The target was the lumazine-binding protein from Flavobacterium, or possibly one domain of it.

Target sequence: MRILTILAIFFIALSCKKNEEKTNLDSARIENINQIVKAIIVQDSLKILKTDKNPIELFENLRKLRIYIPTKEDIEIGAPPPPPTYAISINQIIKTKIKGQRFFSAKDSLNFINQYRELDSLKINPEILRNVVSTSTKKAKLKTKIDEGYYFCEMTIPLFSKDTNKAYVELAYYCGRLCGGGKSIFLEKINGEWKIIESYSTWVS

Starting minibinder sequence: SEEEKEDKRRRMRRKMGEYREQALKNFRAKVEAAKESLDGESRLLGILYALFNYMKLIQEINQMEKEALAAIN

The predicted pose of the binder on its target:
């Protein structure tokens, strides 16, 4: 009786580890994602840290980056990508030059597509959220109705180069119904630390 | 062939129409959001900014279409 209970607990623990190992197939990426979120919180010009004066609130969930992927029809007729406010094109990310050199390579594009399809949302590690004033979609909607100057921001789930040493993130900020912007953030892992290499405004409202 | 090119032009115009429909959908959503403002001046400014951004976006799509159709020869 006790032996069967111990075996059942052991099988449940193995099942949890197997689910955690399936999650752990992404575990290095999840670790890098959270390191990138922390890096942006500290390094970006937006004042996101809780200790900053009047910190902007950060959505507790990362959203899926909106990516334009051309359909077979689009390719066949030579259709241009949509305006950037709808979605960012893979080609635009790959062609971006920083200090005269392409930051990503053409071989990264397939990796971006595969990563884009894997996750729709990801909650930021609670340990990181302790350093910010966090918010949610529901809270932000309510606060925006009451305070037209309510400021908050949202990050996308990072896309990684094939070697996982470079990453792309969008950071959107909102400062009321009339105010907002988005920026493309390019990061590189240097000596074990993620650094913002460059950021560009993608849209301003 | 000229028939094939004309078919591509027709399909291109349809694709650009899809981009314009998305622009209109986004515009309507922004107008509805602006209507929720508690202040009347803020509601008007929100609607005017939504209209300005919509018109700018339509102009971009029109230019994209012109260039894309020209590329088909």
């Amino acid at each position: 009786m006790r032996i069967l209970t111990i075996l059942a607990i052991f099988f449940i623990a193995l099942s949890c580890k197997k689910n955690e190992e399936k999650t752990n197939l992404d575990s290095a990426r999840i670790e890098n994602i959270n390191q990138i979120v922390k890096a942006i919180i500290v390094q970006d010009s937006l004042k996101i840290l809780k200790t900053d004066k009047n910190p902007i609130e950060l959505f507790e969930n990362l959203r899926k980056l909106r990516i334009y992927i051309p359909t077979k029809e689009d390719i066949e007729i030579g259709a241009p990508p949509p305006p950037p406010t709808y979605a960012i094109s893979i080609n635009q990310i790959i062609k971006t030059k920083i200090k005269g050199q392409r930051f990503f390579s053409a071989k990264d594009s397939l990796n971006f597509i595969n990563q884009y399809r894997e996750l729709d949302s990801l909650k930021i590690n609670p340990e990181i959220l302790r350093n910010v004033v966090s918010t949610s979609t529901k809270k932000a909607k309510l606060k925006t109705k009451i305070d037209e100057g309510y400021y908050f921001c949202e990050m996308t789930i990072p896309l990684f180069s094939k070697d996982t040493n470079k990453a792309y993130v969008e950071l959107a900020y909102y400062c009321g119904r009339l105010c907002g912007g988005g920026k493309s953030i390019f990061l590189e892992k240097i000596n074990g630390e993620w650094k913002i290499i460059e950021s560009y405004s993608t849209w301003v409202s | 062939s000229e028939e094939e090119k004309e078919d591509k032009r027709r399909r291109m115009r349809r694709k650009m129409g899809e981009y314009r429909e998305q622009a209109l959908k986004n515009f309507r959503a922004k107008v509805e959001a602006a209507k929720e403002s508690l202040d009347g001046e803020s509601r008007l400014l929100g609607i005017l900014y939504a209209l300005f951004n919509y018109m700018k976006l339509i102009q971009e799509i029109n230019q994209m279409e012109k260039e894309a159709l020209a590329a088909i020869n």

All structures and binding outcomes described here came from computational prediction, not from measurement.

## Trial 1

The first trial made two edits to the starting binder, Asn26Met in helix 1 and Glu60Leu in helix 2. Asn26 had only grazed the target's Tyr86, and Glu60 the target's Pro83. The design was predicted to bind more tightly and became the running best.

Met26 now packed against Tyr86, and Leu60 against Pro83. Aromatic and proline rings offer broad nonpolar surfaces, which probably suited these hydrophobic side chains better than polar ones, though the gain could not be divided between the edits.

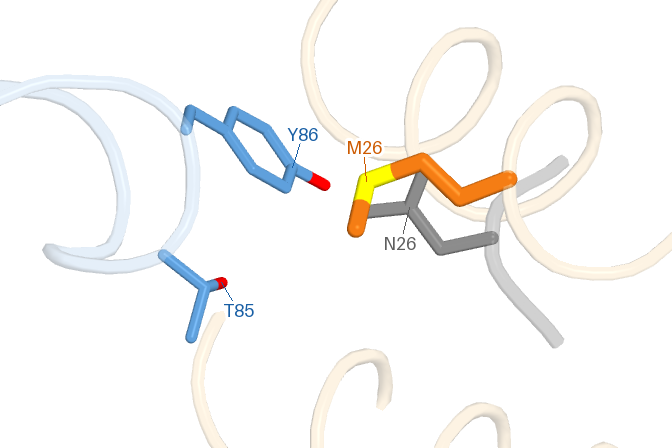
Asn26Met beside the target's Thr85 and Tyr86, with the old side chain in gray, the new one in orange and target residues in blue. Throughout, dashed lines are the polar contacts of just the one model drawn; the text counts only contacts that most of the models share.

## Trial 2

Ser42Lys and Ile61Met both fell in helix 2. Ser42 had lightly touched the target's Glu148 and Arg177, while Ile61 had rested on its Pro83. Predicted affinity was lower, so the running best stood.

Lys42 formed a salt bridge with Glu148 and lay against Arg177, and Met61 still met Pro83. The nearby positive arginine may have offset the salt bridge, or the flexible methionine may have fitted less well than isoleucine.

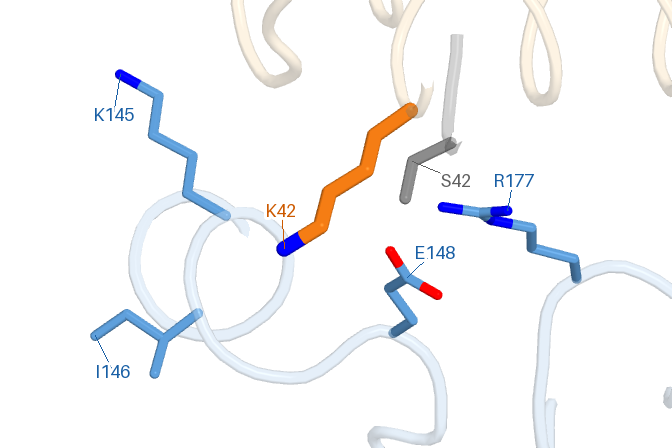
Ser42Lys with the target's Lys145, Ile146, Glu148 and Arg177.

## Trial 3

Ser37Leu replaced a helix 1 serine that had barely reached the target's Glu148. The result was a higher predicted affinity, and the edit was carried forward.

Leu37 settled against the target's Lys141, Thr144 and Lys145. Lysine has a long hydrocarbon stem beneath its charge, so this polar-looking helix probably offered leucine a nonpolar seat. Elsewhere, the binder's Tyr19 gained packing with Tyr86 and its Asn53 with Ser205, while its Tyr49 left Arg177 and Leu178.

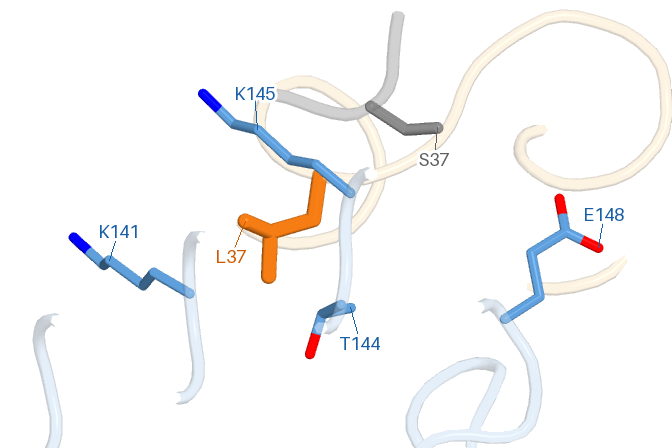
Ser37Leu with the target's Lys141, Thr144, Lys145 and Glu148.

## Trial 4

Arg11Leu was paired with Gly46Ala. In helix 1, Arg11 had formed salt bridges with the target's Glu73 and Glu76 and leaned on Ile77; in helix 2, Gly46 had just brushed Arg177. This design was predicted to bind more weakly and was set aside.

Leu11 packed on Glu73 and Ile77 but could form no salt bridge, and Ala46 remained marginal. Losing a positive charge beside an acidic patch was the likelier cost, although neither edit was tested alone.

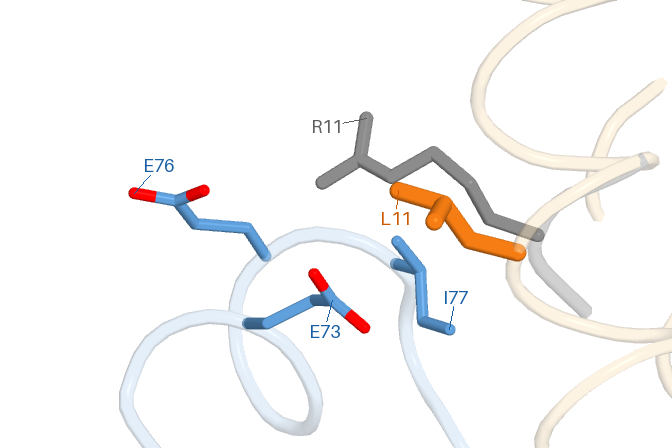
Arg11Leu with the target's Glu73, Glu76 and Ile77.

## Trial 5

Next came Ala23Gln in helix 1 and Asn53Thr in helix 2. The backbone of Ala23 had hydrogen-bonded to the target's Tyr86, and Asn53 had sat against its Ser205. Predicted affinity fell sharply, and neither edit was kept.

The binder shifted on the target. Gln23 bonded to the backbone of Pro83 instead, and Thr53 found no steady partner. The binder's Tyr19 lost both its packing and its backbone bond with Tyr86, and its Met12 left Pro80. Glutamine may have been too large for a spot where the helix closely approached Tyr86.

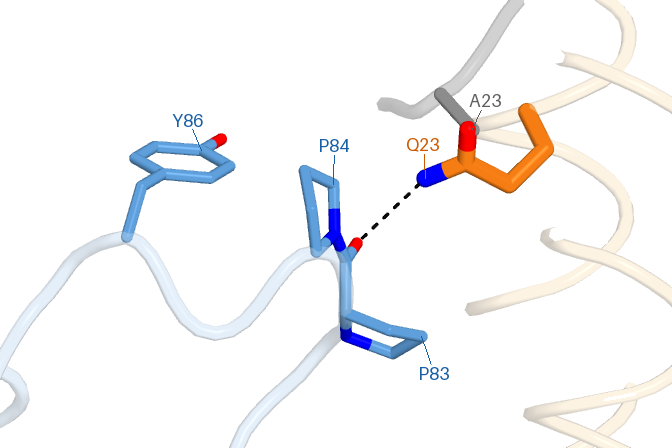
Ala23Gln with the target's Pro83, Pro84 and Tyr86.

## Trial 6

The single edit Glu36Asn changed a helix 1 residue that had made a salt bridge with the target's Lys141. Weaker binding was predicted, leaving the running best unchanged.

Asn36, shorter and neutral, held no lasting contact. The binder also lost Ser42's hydrogen bond to Glu148 and Asn53's contact with Ser205. The charge pair had probably helped secure this end of the helix.

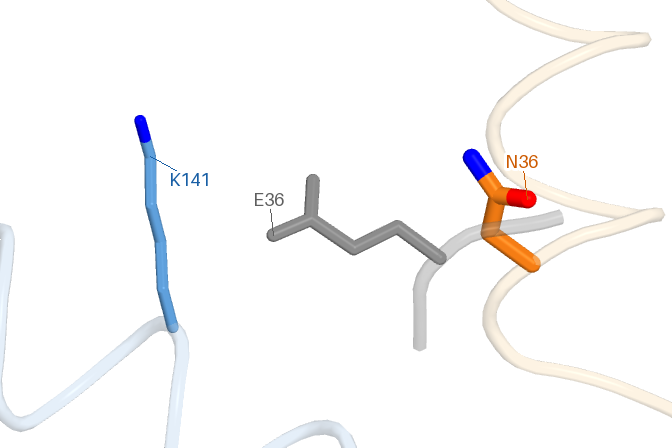
Glu36Asn with the target's Lys141.

## Trial 7

Arg11Tyr and Tyr19Glu altered two helix 1 residues. Arg11 had engaged the target's Glu73, Glu76 and Ile77. Tyr19 had packed on the target's Pro81, Pro82 and Tyr86, hydrogen-bonded to the backbone of Pro80, and bonded to Tyr86 through its own backbone. The design was predicted to bind far more weakly and was dropped.

The model could not place this binder with confidence, so no new contacts could be read. Removing the salt bridges while putting a charge against the prolines plausibly undid two anchors at once.

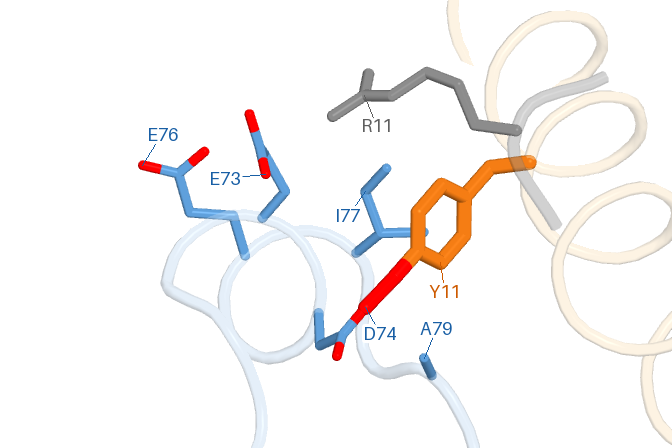
Arg11Tyr with the target's Glu73, Asp74, Glu76, Ile77 and Ala79.

## Trial 8

Tyr19Met was combined with Ala68Gly. Tyr19 had spanned the target's Pro80 to Pro82 and Tyr86, and Ala68, in helix 2, had touched Pro80. Predicted affinity was much lower, and the running best remained.

Met19 retained Pro82 and Tyr86 but lost Pro81 and the hydrogen bond to Pro80. Gly68 made no stable contact, and the binder's Ile61 came away from Pro83. Both edits thinned the cover over the prolines, and glycine may also have loosened the helix.

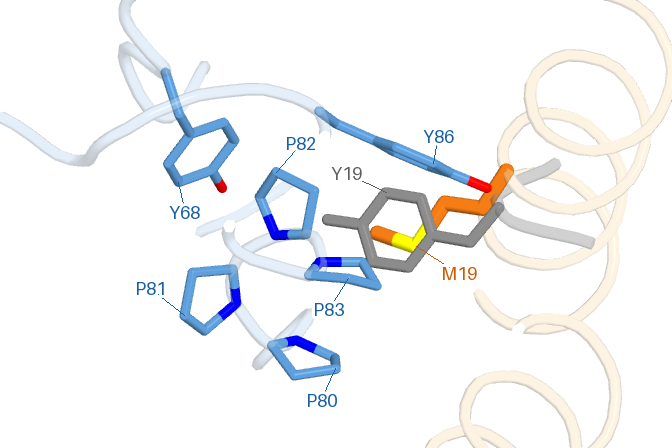
Tyr19Met with the target's Tyr68, Pro80 to Pro83 and Tyr86.

## Trial 9

Leu37Asp changed the binder residue lying across the target's Lys141, Thr144 and Lys145. The variant was predicted to bind more weakly and was not kept.

Despite the two lysines nearby, Asp37 made no steady contact. Together with the earlier serine, this suggested that the position rewarded nonpolar bulk more than a short polar or oppositely charged group.

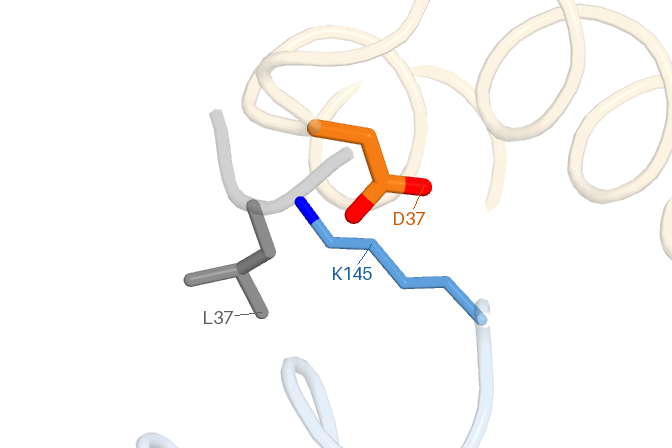
Leu37Asp with the target's Lys145, the old binder laid onto the new pose.

## Trial 10

Tyr19Ile was made alone, replacing the tyrosine that had bonded to the target's Pro80 and packed on Pro81, Pro82 and Tyr86. A large drop in affinity was predicted, so the tyrosine stayed.

Ile19 only skimmed Pro83 and Tyr86. This trial isolated the position and showed that hydrophobicity was not enough in the model. Isoleucine, like methionine and glutamate, lacked tyrosine's pairing of a flat ring to cover prolines with a hydroxyl to reach the backbone.

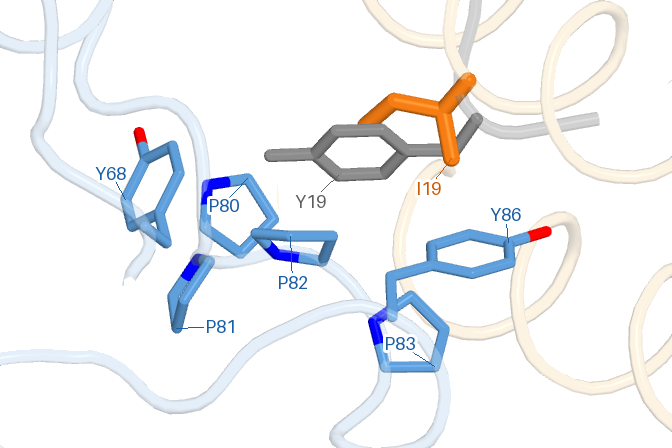
Tyr19Ile with the target's Tyr68, Pro80 to Pro83 and Tyr86.

## Trial 11

Met12Leu and Ala34Met both lay in helix 1. Met12 had covered the target's Ile77, Ala79 and Pro80, whereas Ala34 had scarcely met Leu178. The pair lowered predicted affinity and was discarded.

Leu12 kept Ile77 and Ala79 but missed Pro80, and Met34 only grazed Arg177. The binder's Ser42 also lost its bond to Glu148. Leucine's shorter reach may have cost packing that the added bulk at position 34 did not replace.

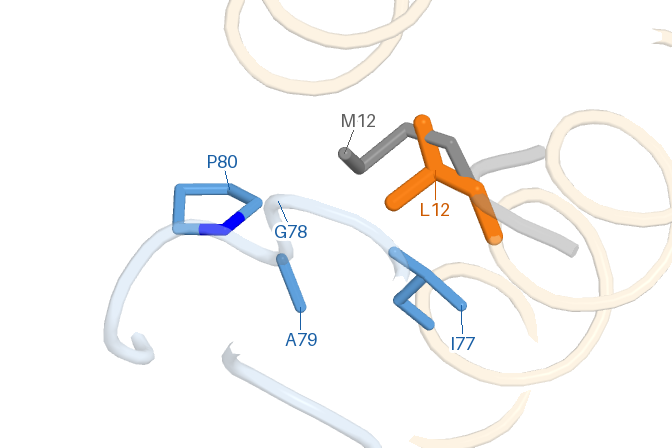
Met12Leu with the target's Ile77, Gly78, Ala79 and Pro80.

## Trial 12

Arg11Tyr returned, this time with Lys30Met, also in helix 1. Arg11 had paired with the target's Glu73 and Glu76, and Lys30 had faintly touched Leu178 and Ser205. Binding was predicted to be far weaker, and the running best held.

Tyr11 packed on Glu73 and Ile77 and hydrogen-bonded to Asp74, but the pose moved. The binder's Met30, Ala29, Leu38 and Tyr49 met the target's hydrophobic N-terminal residues Leu7, Phe10, Ile6 and Ile3, respectively, while Met12 left Ile77 and Tyr19 stopped packing on Tyr86. The lost salt bridges and added nonpolar surface may both have encouraged the drift.

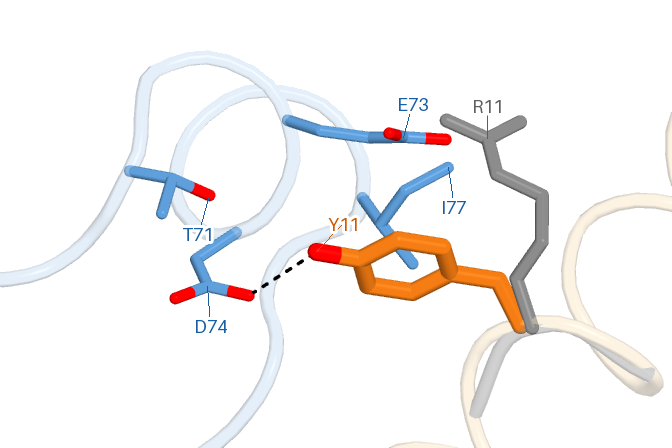
Arg11Tyr with the target's Thr71, Glu73, Asp74 and Ile77, the old binder laid onto the new pose.

## Trial 13

Gly46Leu and Tyr49Trp enlarged two helix 2 residues. Gly46 had hardly touched the target's Arg177; Tyr49 had packed on Cys179 and Ser205 and bonded to the latter's backbone. Predicted affinity went down, and both edits were left behind.

Both new side chains reached Leu178. Trp49 still packed on and hydrogen-bonded to Ser205, but gave up Cys179 and the backbone bond. The contacts did not clearly explain the decline.

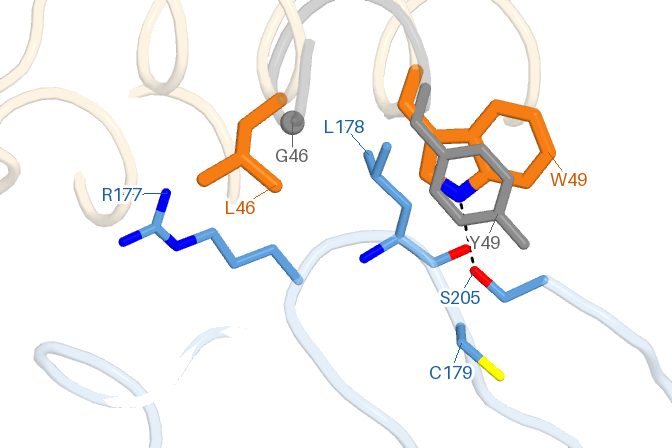
Tyr49Trp and Gly46Leu with the target's Arg177, Leu178, Cys179 and Ser205.

## Trial 14

Leu37Met came with Ser42Asp. Leu37 had rested on the target's Lys141, Thr144 and Lys145, and Ser42 had hydrogen-bonded to Glu148. The design was predicted to bind more weakly and did not replace the running best.

Met37 missed Lys145. Asp42 formed a salt bridge with Arg177 but sat close to the negative Glu148. This mirrored the lysine in trial 2: between opposite charges, either sign probably met repulsion as well as attraction, though both trials included a second edit.

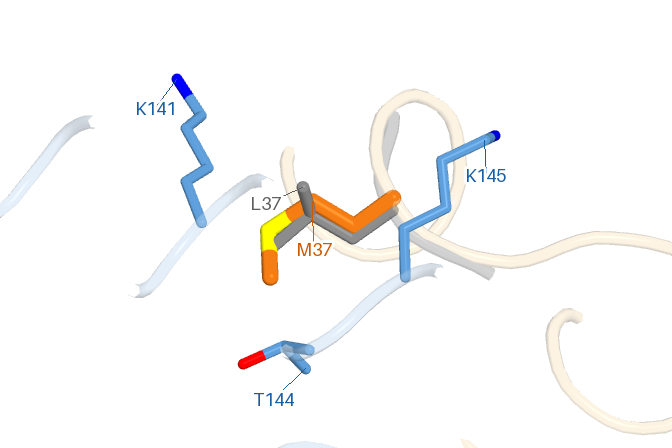
Leu37Met with the target's Lys141, Thr144 and Lys145.

## Trial 15

Glu3Ala, in helix 1, accompanied Asp39Ser, in the loop between the binder's helices. Neither old residue had held a steady contact with the target. Predicted affinity rose, and this design became the running best.

Ala3 stayed out of contact, but Ser39 hydrogen-bonded to the target's Glu148 through both backbone and side chain, and the binder's Leu38 gained packing with Leu178. Removing a negative charge probably let the loop approach the glutamate, although a contribution from Glu3Ala could not be excluded.

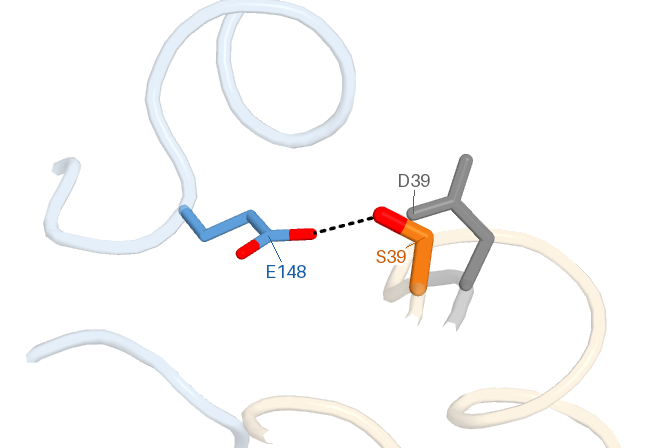
Asp39Ser with the target's Glu148.

## The final design

The best design overall carried Glu3Ala, Asn26Met, Ser37Leu, Asp39Ser and Glu60Leu. It was predicted to bind far more tightly than the start, with a confidently modelled interface.

Final sequence: SEAEKEDKRRRMRRKMGEYREQALKMFRAKVEAAKELLSGESRLLGILYALFNYMKLIQLINQMEKEALAAIN

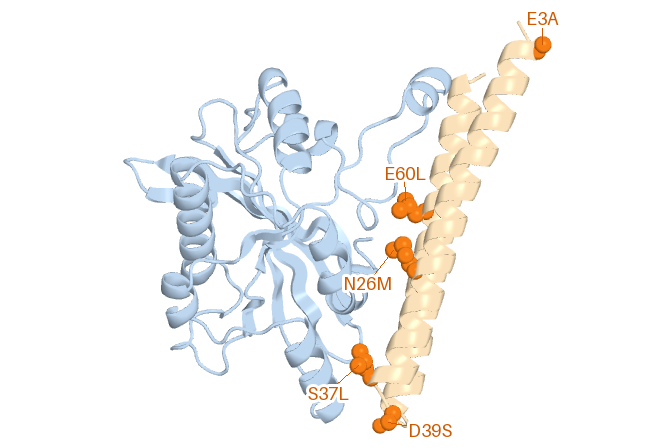
The final complex, with the target in pale blue, the binder in pale orange and side chains that differ from the start as orange spheres.

## What the target wanted

Above all, the predictions favored covering the target's Pro80 to Pro83 and Tyr86. The binder's Tyr19 was central, with its ring and hydroxyl. Around it lay nonpolar side chains at binder positions 12, 16, 26, 57, 60, 61, 64 and 68, and a small alanine at 23.

On one flank, the predictions favored positive charge, with the binder's Arg11 and Lys15 facing the target's Glu73, Glu76 and Asp74. On the other, they favored binder Glu36 and Leu37 against the Lys141 helix, and small neutral serines at 39 and 42 beside Glu148. The binder's Lys30 and Tyr49 added hydrogen bonds at the target's Ser205.

They argued most directly against replacing the binder's Tyr19, removing the charge at 36, or putting a short polar residue at 37. Less certainly, because those edits came in pairs, they disfavored a neutral residue at 11, either charge at 42, and extra bulk at 23, 46 or 49.